Improving a minibinder against cytochrome b-c1 complex subunit 6

The target is subunit 6 of the cytochrome b-c1 complex from rosid plants, possibly just one domain of it. The site is a mostly helical surface with aromatic, aliphatic and charged side chains.

Target sequence: MADEEPVDQKRYLEEACKPKCVKPLLEYQACVKRIQGDESGHKHCTGQYFDYWSCIDKCVAPKLFTKLK

Starting 93-residue minibinder: NLPYEFPDIIGKKEPGFDERARKIYKRLAKELDDDDADDEDILAAILFLVRIAKIKDFKDKKAVRDVLKSALKSPKKDGSIKKYLKTALEQIQ

The predicted pose of the binder on its target:
């Protein structure tokens, strides 16, 4: 049941893909640490945040596509 | 026991986050209309569009939903892509 629903399949594949995206995750975490305490409000880590999820989605998509067939 | 502290709270509170998300979803919407995009890239774009639509208080959620609805009506999309588009639209209503 959970393995047959596309949303549940996506969530399972996301967990399987996380080890492949450690580098962008570490870059995001480093960015967050660098701007910790910034009171100006101009610094951000939005690019690194999106890079991480882009890595996950690029890994998940081909795997999910085969399961949708 | 993987210590993934997921950064959803931080990303939402950054200045200009919604504008940056808007630029990204507009780029992804163009990719969905690109006849040369392969199905796996289209699916990746859909996955990311769903993430954007789920951002708390995102002002352009309807626009993202409309992009996905338009893709579902396209005669050029693969059946497996359309199957997931239906799921995606249910998730972001």
């Amino acid at each position: 049941m959970a393995d047959e629903e596309p949303v549940d399949q996506k969530r399972y594949l996301e967990e399987a893909c996380k080890p492949k995206c450690v580098k962008p995750l570490l870059e995001y975490q480093a960015c967050v640490k660098r701007i910790q305490g910034d009171e100006s409000g101009h610094k951000h880590c939005t690019g690194q945040y999106f890079d991480y999820w882009s890595c996950i989605d690029k890994c998940v998509a081909p795997k999910l596509f085969t399961k949708l067939k | 026991n993987l210590p993934y502290e997921f950064p959803d709270i931080i990303g939402k509170k950054e200045p200009g986050f919604d504008e940056r998300a808007r630029k990204i979803y507009k780029r992804l919407a163009k990719e969905l209309d690109d006849d040369d995009a392969d199905d796996e890239d289209i699916l990746a774009a859909i996955l990311f569009l769903v993430r954007i639509a789920k951002i708390k208080d995102f002002k352009d959620k309807k626009a993202v939903r409309d992009v996905l609805k338009s893709a579902l009506k396209s005669p050029k999309k693969d059946g497996s892509i359309k199957k997931y588009l239906k799921t995606a639209l249910e998730q972001i209503q």

All structures, and all verdicts on whether binding rises, falls or holds, are computed rather than measured. Each trial makes several swaps in the running best, initially the starting design, so no single swap can claim an outcome.

Trial 1 makes p.Arg20Leu, p.Lys83Glu and p.Tyr84His. Arg20 rests on the target's His44 and Thr46, Lys83 grazes its Leu68, and Tyr84 covers its Leu64 and Leu68. The variant ranks far worse. It cannot be placed reliably, so its contacts are unknown, though a smaller, more polar histidine may suit those leucines poorly.

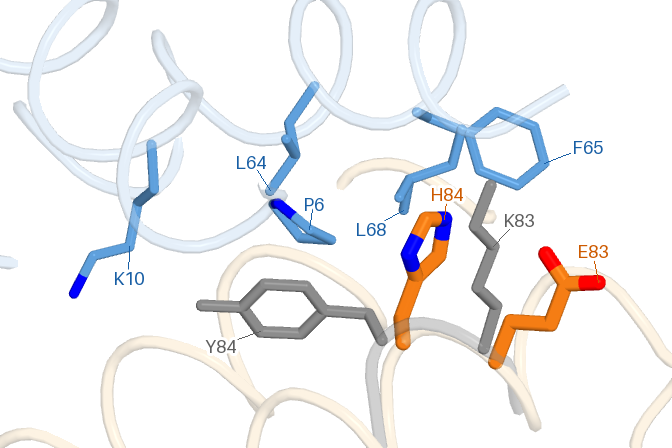
p.Tyr84His and p.Lys83Glu overlaid on the earlier pose near target Leu64 and Leu68, with old side chains gray, new ones orange and target residues blue. Dashes in these pictures mark polar contacts in a single prediction; the text follows the consensus of the predictions, so the two can differ.

Trial 2 pairs p.Arg51Val with p.Asp78Leu. Arg51 forms salt bridges with the target's Glu14 and Asp57 and leans on its Trp53, while Asp78 meets target Phe65. This is predicted to weaken binding greatly. No trustworthy pose emerges, but a short, neutral valine could not keep those bridges.

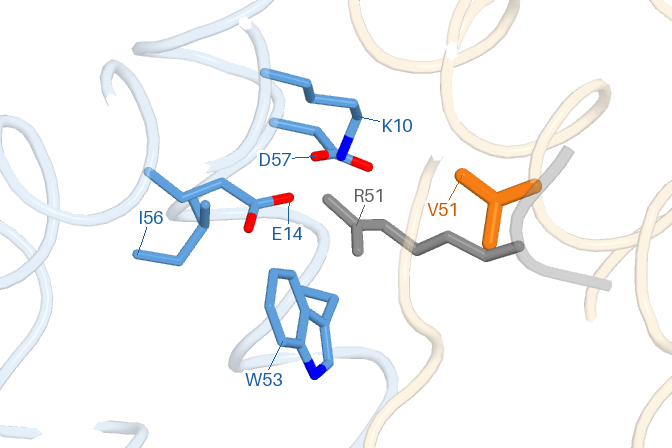
p.Arg51Val near target Glu14, Trp53 and Asp57.

Trial 3 tries p.Pro7Lys and p.Leu47Asp. Pro7 touches target Tyr49, and Leu47 nestles among the target's Lys10, Asp57, Val60 and Ala61. The pair comes out far behind in the prediction. Lys7 finds no lasting partner, and Asp47 retains only target Asp57. Putting a carboxylate beside another acid, in a partly greasy hollow, is probably costly.

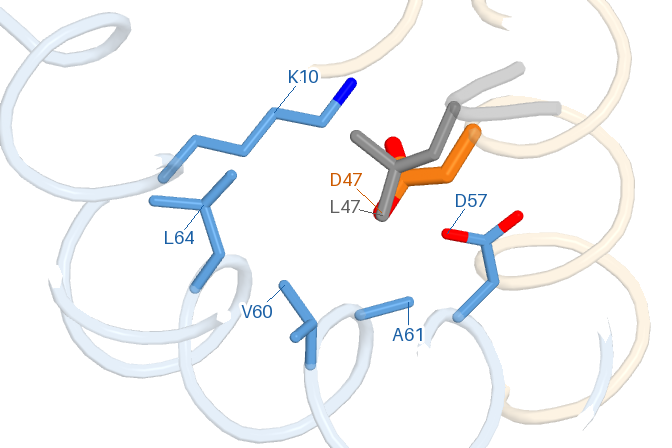
p.Leu47Asp among target Lys10, Asp57, Val60 and Ala61.

Trial 4 shortens two loop residues with p.Ile10Val and p.Glu14Asp. Ile10 brushes target Tyr28, while the binder's Glu14 touches target His44 and hydrogen-bonds to target Thr46 and the Cys45 backbone. The design ranks better and becomes the running best. Val10 now meets the target's Thr46 and Tyr49, Asp14 keeps His44 and Thr46, and binder Phe6 reaches target Tyr28. Shorter side chains may let the loop settle closer.

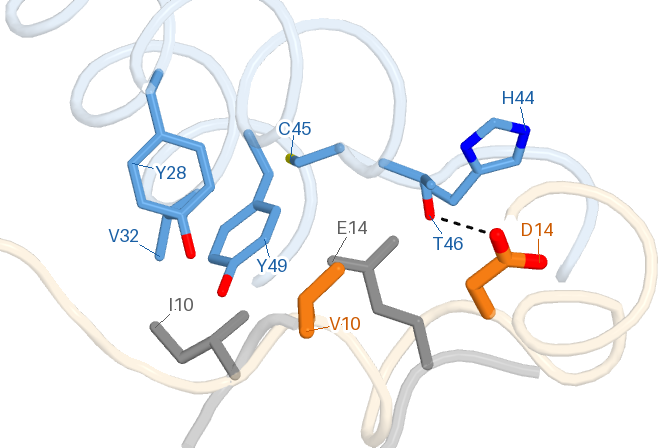
p.Glu14Asp and p.Ile10Val near target His44, Thr46 and Tyr49.

Trial 5 combines p.Asn1Leu and p.Phe48Ile. Asn1 has no regular partner, whereas Phe48, in helix 2, lies against the target's Phe50, Trp53 and Ser54, with a backbone hydrogen bond to its Asp57. The swaps are predicted to weaken binding. Leu1 gains a backbone bond to target Gln29, but Ile48 reaches only target Ser54 and Asp57. Losing the aromatic contacts with nothing polar in exchange may be the cost.

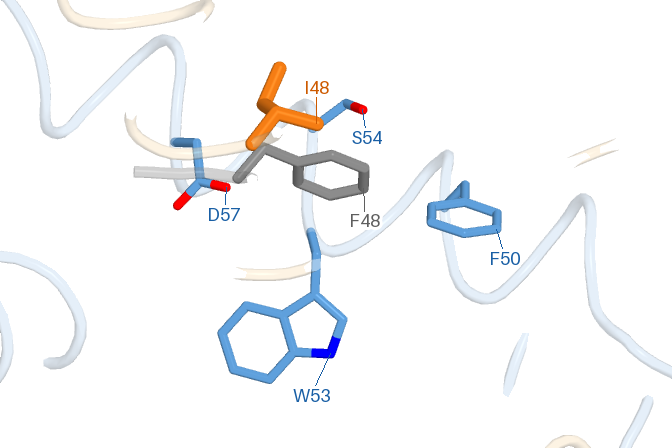
p.Phe48Ile beside target Phe50, Trp53, Ser54 and Asp57.

Trial 6 brings p.Pro3Tyr and p.Lys83Val. Pro3 skims the target's Leu25 and Gln29, and Lys83 its Leu68. The result ranks much worse. The binder sits differently, with Tyr3 making a backbone bond to target Lys10, Val83 disengaged, and the loop contacts gained in trial 4 gone. Replacing a rigid proline may have unsettled the loop.

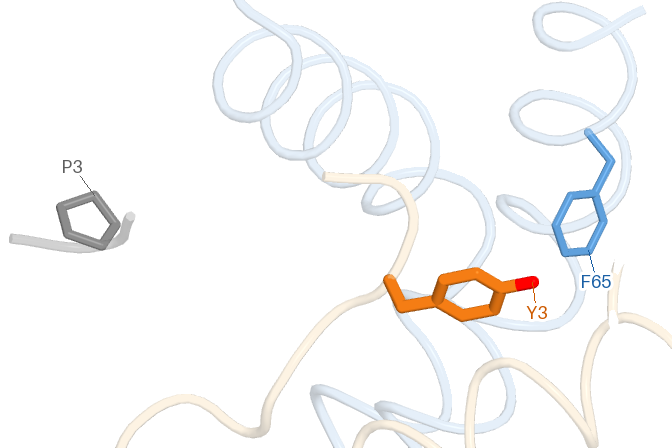
p.Pro3Tyr with target Phe65, the old binder overlaid on the new pose.

Trial 7 makes p.Arg51Trp and p.Asp78Ile. Arg51 still bridges the target's Glu14 and Asp57, and Asp78 only grazes its Phe65. In the prediction, the variant falls far behind. Trp51 joins the target's Tyr49, Phe50 and Trp53, while Ile78 has no stable contact. Aromatic packing apparently cannot repay the lost salt bridges, although position 78 could also contribute.

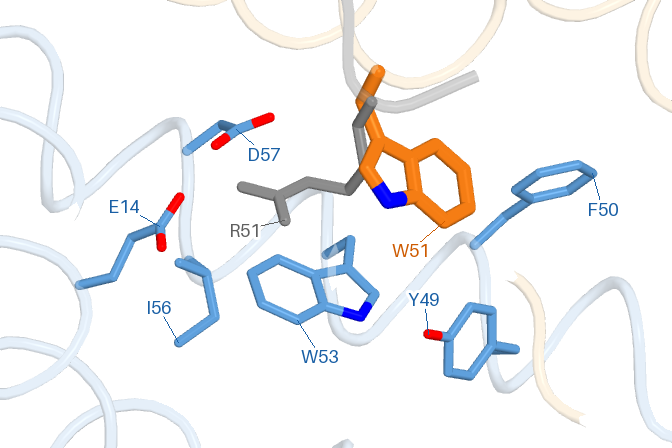
p.Arg51Trp near target Glu14, Tyr49, Phe50, Trp53 and Asp57.

Trial 8 tests p.Leu2Pro and p.Thr87Ala. Leu2 lightly touches target Gln29, and Thr87, in helix 4, the target's Pro6 and Val7. The pair is predicted to strengthen binding and joins the running best. Pro2 stays peripheral, but Ala87 settles on target Pro6 and binder Tyr84 reaches target Val7. Small, helix-friendly alanine may allow a closer approach, while proline may stiffen the N-terminus.

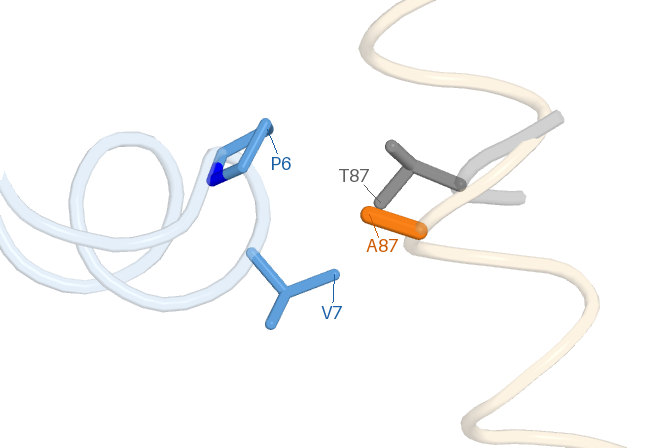
p.Thr87Ala facing target Pro6 and Val7.

Trial 9 combines p.Arg20Tyr, p.Leu43Trp and p.Arg51Met. Arg20 touches target His44, Leu43 fits against the target's Ala61, Leu64 and Phe65, and Arg51 holds its two acidic partners. The design ranks far worse and yields no dependable pose. Methionine offers length without charge, and tryptophan may be too bulky for the leucine's place.

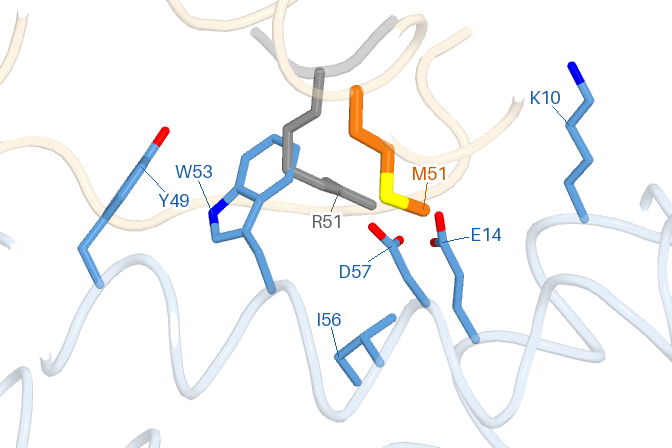
p.Arg51Met near target Glu14, Trp53 and Asp57.

Trial 10 introduces p.Glu5Val, p.Lys13Leu and p.Glu40Arg. Glu5 makes a backbone bond to target Gln29, Lys13 hydrogen-bonds to the target backbone at Ile35 and Asp38, and Glu40 rests on target Pro62. Predicted binding weakens sharply. Val5 disengages, Leu13 merely brushes target His44, and Arg40 adds target Phe65. Leucine's side chain cannot donate hydrogen bonds, which may loosen the loop.

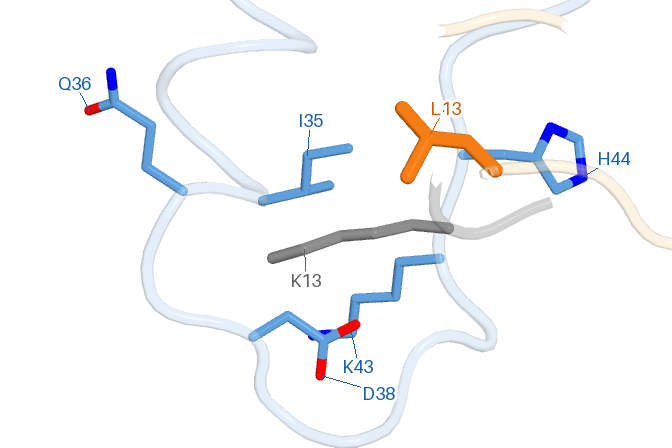
p.Lys13Leu near target Ile35, Asp38 and His44.

Trial 11 makes p.Phe6Tyr and p.Phe48Arg. Phe6 sits among the target's Tyr28, Tyr49, Tyr52 and Trp53, and Phe48 against its Phe50, Trp53 and Ser54. The variant ranks about level and is not kept. Tyr6 hydrogen-bonds to target Thr46 and, through backbone, Tyr49, while Arg48 lies against target Asp57. Polar interactions may offset the lost aromatic packing.

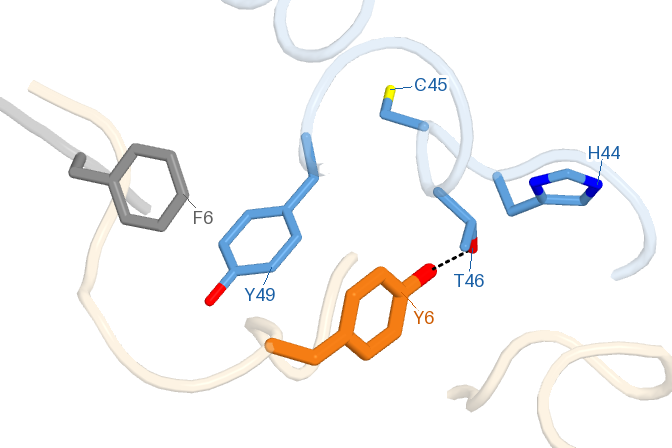
p.Phe6Tyr near target Thr46 and Tyr49, the old binder overlaid on the new pose.

Trial 12 pairs p.Val10Asn with p.Glu40Asp. Val10 contacts target Tyr49, and Glu40 target Pro62. The design comes out far behind in the prediction. Asp40 keeps its partner, but the binder moves, and Asn10 hydrogen-bonds to the target backbone at Ile35 and Gly37. A polar side chain may draw the loop away from its nonpolar seat.

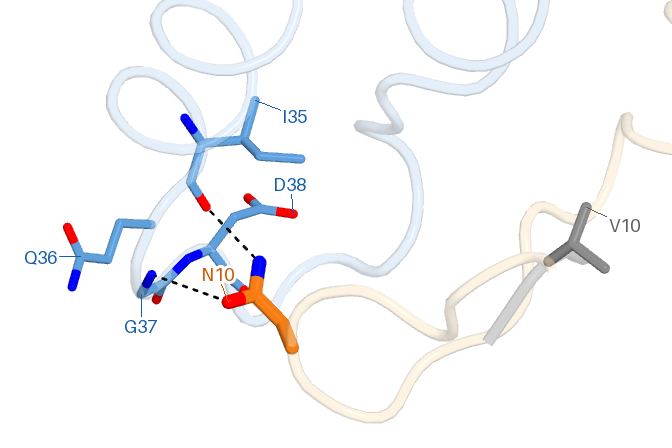
p.Val10Asn near target Ile35 and Gly37, the old binder overlaid on the new pose.

Trial 13 tries p.Lys13Tyr and p.Arg20His. Lys13 bonds to the target backbone at Ile35 and Asp38, and Arg20 touches target His44. These swaps are predicted to weaken binding severely. His20 meets the target's Thr46, Gly47 and Phe50, but Tyr13 finds no consistent partner. As in trial 10, losing the lysine's bonds is a plausible cause.

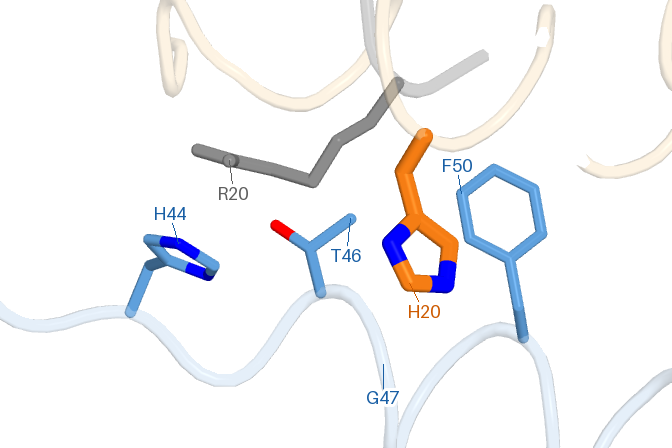
p.Arg20His near target His44, Thr46, Gly47 and Phe50.

Trial 14 changes neighbors with p.Leu47Ile and p.Phe48Lys. Leu47 fills the hollow around target Val60 and Ala61, and Phe48 leans on target Phe50 and Trp53. Predicted binding is essentially unchanged, so the running best stands. Ile47 keeps the leucine's partners except Val60, while Lys48 hydrogen-bonds to target Ser54 and forms a salt bridge with target Asp57. Positive charge again seems a fair exchange for the ring.

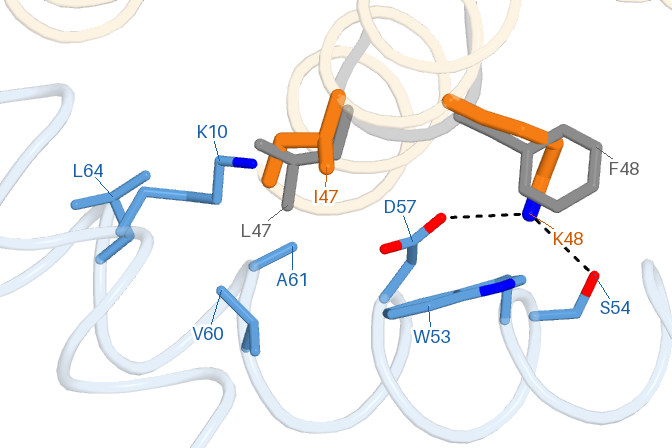
p.Leu47Ile and p.Phe48Lys near target Ser54, Asp57 and Ala61.

Trial 15 makes p.Phe6Leu and p.Ala44Leu. Phe6 occupies the target's aromatic cluster, and Ala44 just reaches its Asp57 and Ala61. The prediction is roughly a tie, and neither swap is retained. Leu6 holds only target Tyr52 and Trp53, while Leu44 presses on the target's Asp57, Lys58 and Ala61. A loss and a gain may cancel.

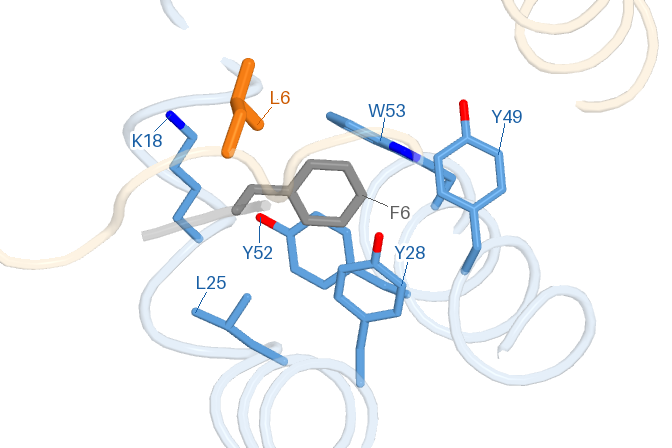
p.Phe6Leu among target Tyr28, Tyr49, Tyr52 and Trp53.

Trial 16 combines p.Asn1Ser and p.Arg20Leu. Asn1 has no fixed partner, and Arg20 rests on target His44. The variant ranks about the same and is set aside. Ser1 remains free, while Leu20 finds the target's Thr46 and Phe50. Leucine seems tolerable here, which shifts suspicion for trial 1 toward positions 83 and 84.

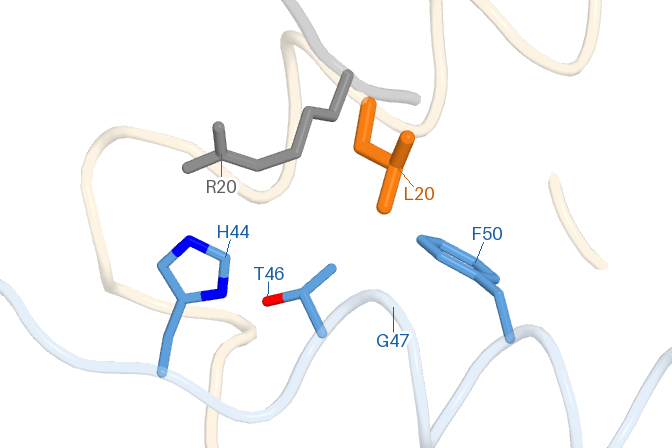
p.Arg20Leu near target His44, Thr46 and Phe50.

Trial 17 brings p.Pro7Gly, p.Ser80Ala and p.Gln91Glu. Pro7 contacts the target's Tyr28 and Val32. Ser80 lies against target Phe65 and Leu68 and hydrogen-bonds to the target backbone at Leu68 and Lys69, while Gln91 touches target Val7. The design comes out ahead in the prediction and becomes the running best. Ala80 lies against target Phe65, Leu68 and Lys69, and Glu91 adds a salt bridge to target Arg11. Gly7 only skims target Tyr49, but binder Pro3 now reaches target Tyr28 and Tyr52. Charge pairing, nonpolar fit and a more flexible loop could each help.

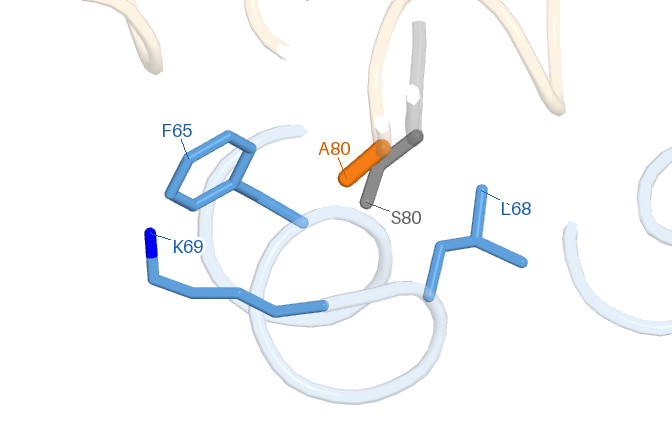
p.Ser80Ala beside target Phe65, Leu68 and Lys69.

The best design overall carries p.Leu2Pro, p.Pro7Gly, p.Ile10Val, p.Glu14Asp, p.Ser80Ala, p.Thr87Ala and p.Gln91Glu. It ranks far better than the start, and its interface is modelled with confidence.

Final sequence: NPPYEFGDIVGKKDPGFDERARKIYKRLAKELDDDDADDEDILAAILFLVRIAKIKDFKDKKAVRDVLKSALKSPKKDGAIKKYLKAALEEIQ

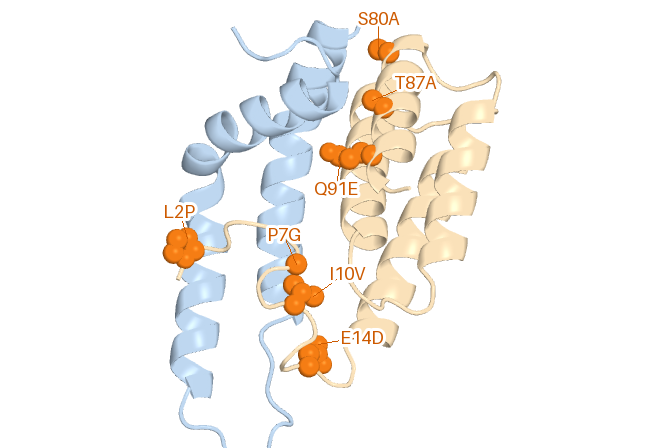
The final complex, with the target pale blue, the binder pale orange and side chains that differ from the start as orange spheres.

The predictions favor an interface built on the binder's helix 2. It presents Leu43 to the target's Ala61, Leu64 and Phe65, leucine or isoleucine at 47 to the hollow beside them, and Arg51 to the target's Glu14 and Asp57. Position 48 accepts either phenylalanine against the target's rings or a positive side chain near its Asp57.

On one flank, the predictions favor binder Pro3 and Phe6 against the aromatic cluster around target Tyr49 and Trp53, Phe17 on target Phe50, a small nonpolar residue at 10, lysine at 13 and aspartate at 14. On the other, they favor alanines at 80 and 87, Tyr84 over target Leu64, and Glu91 facing target Arg11.

Bearing in mind that swaps always came in groups, the predictions argue against an acid at binder position 47, a neutral residue at 51, bulk at 3 or 43, and giving up Lys13, Glu40, Asp78 or Lys83, which were replaced only in variants that ranked far worse.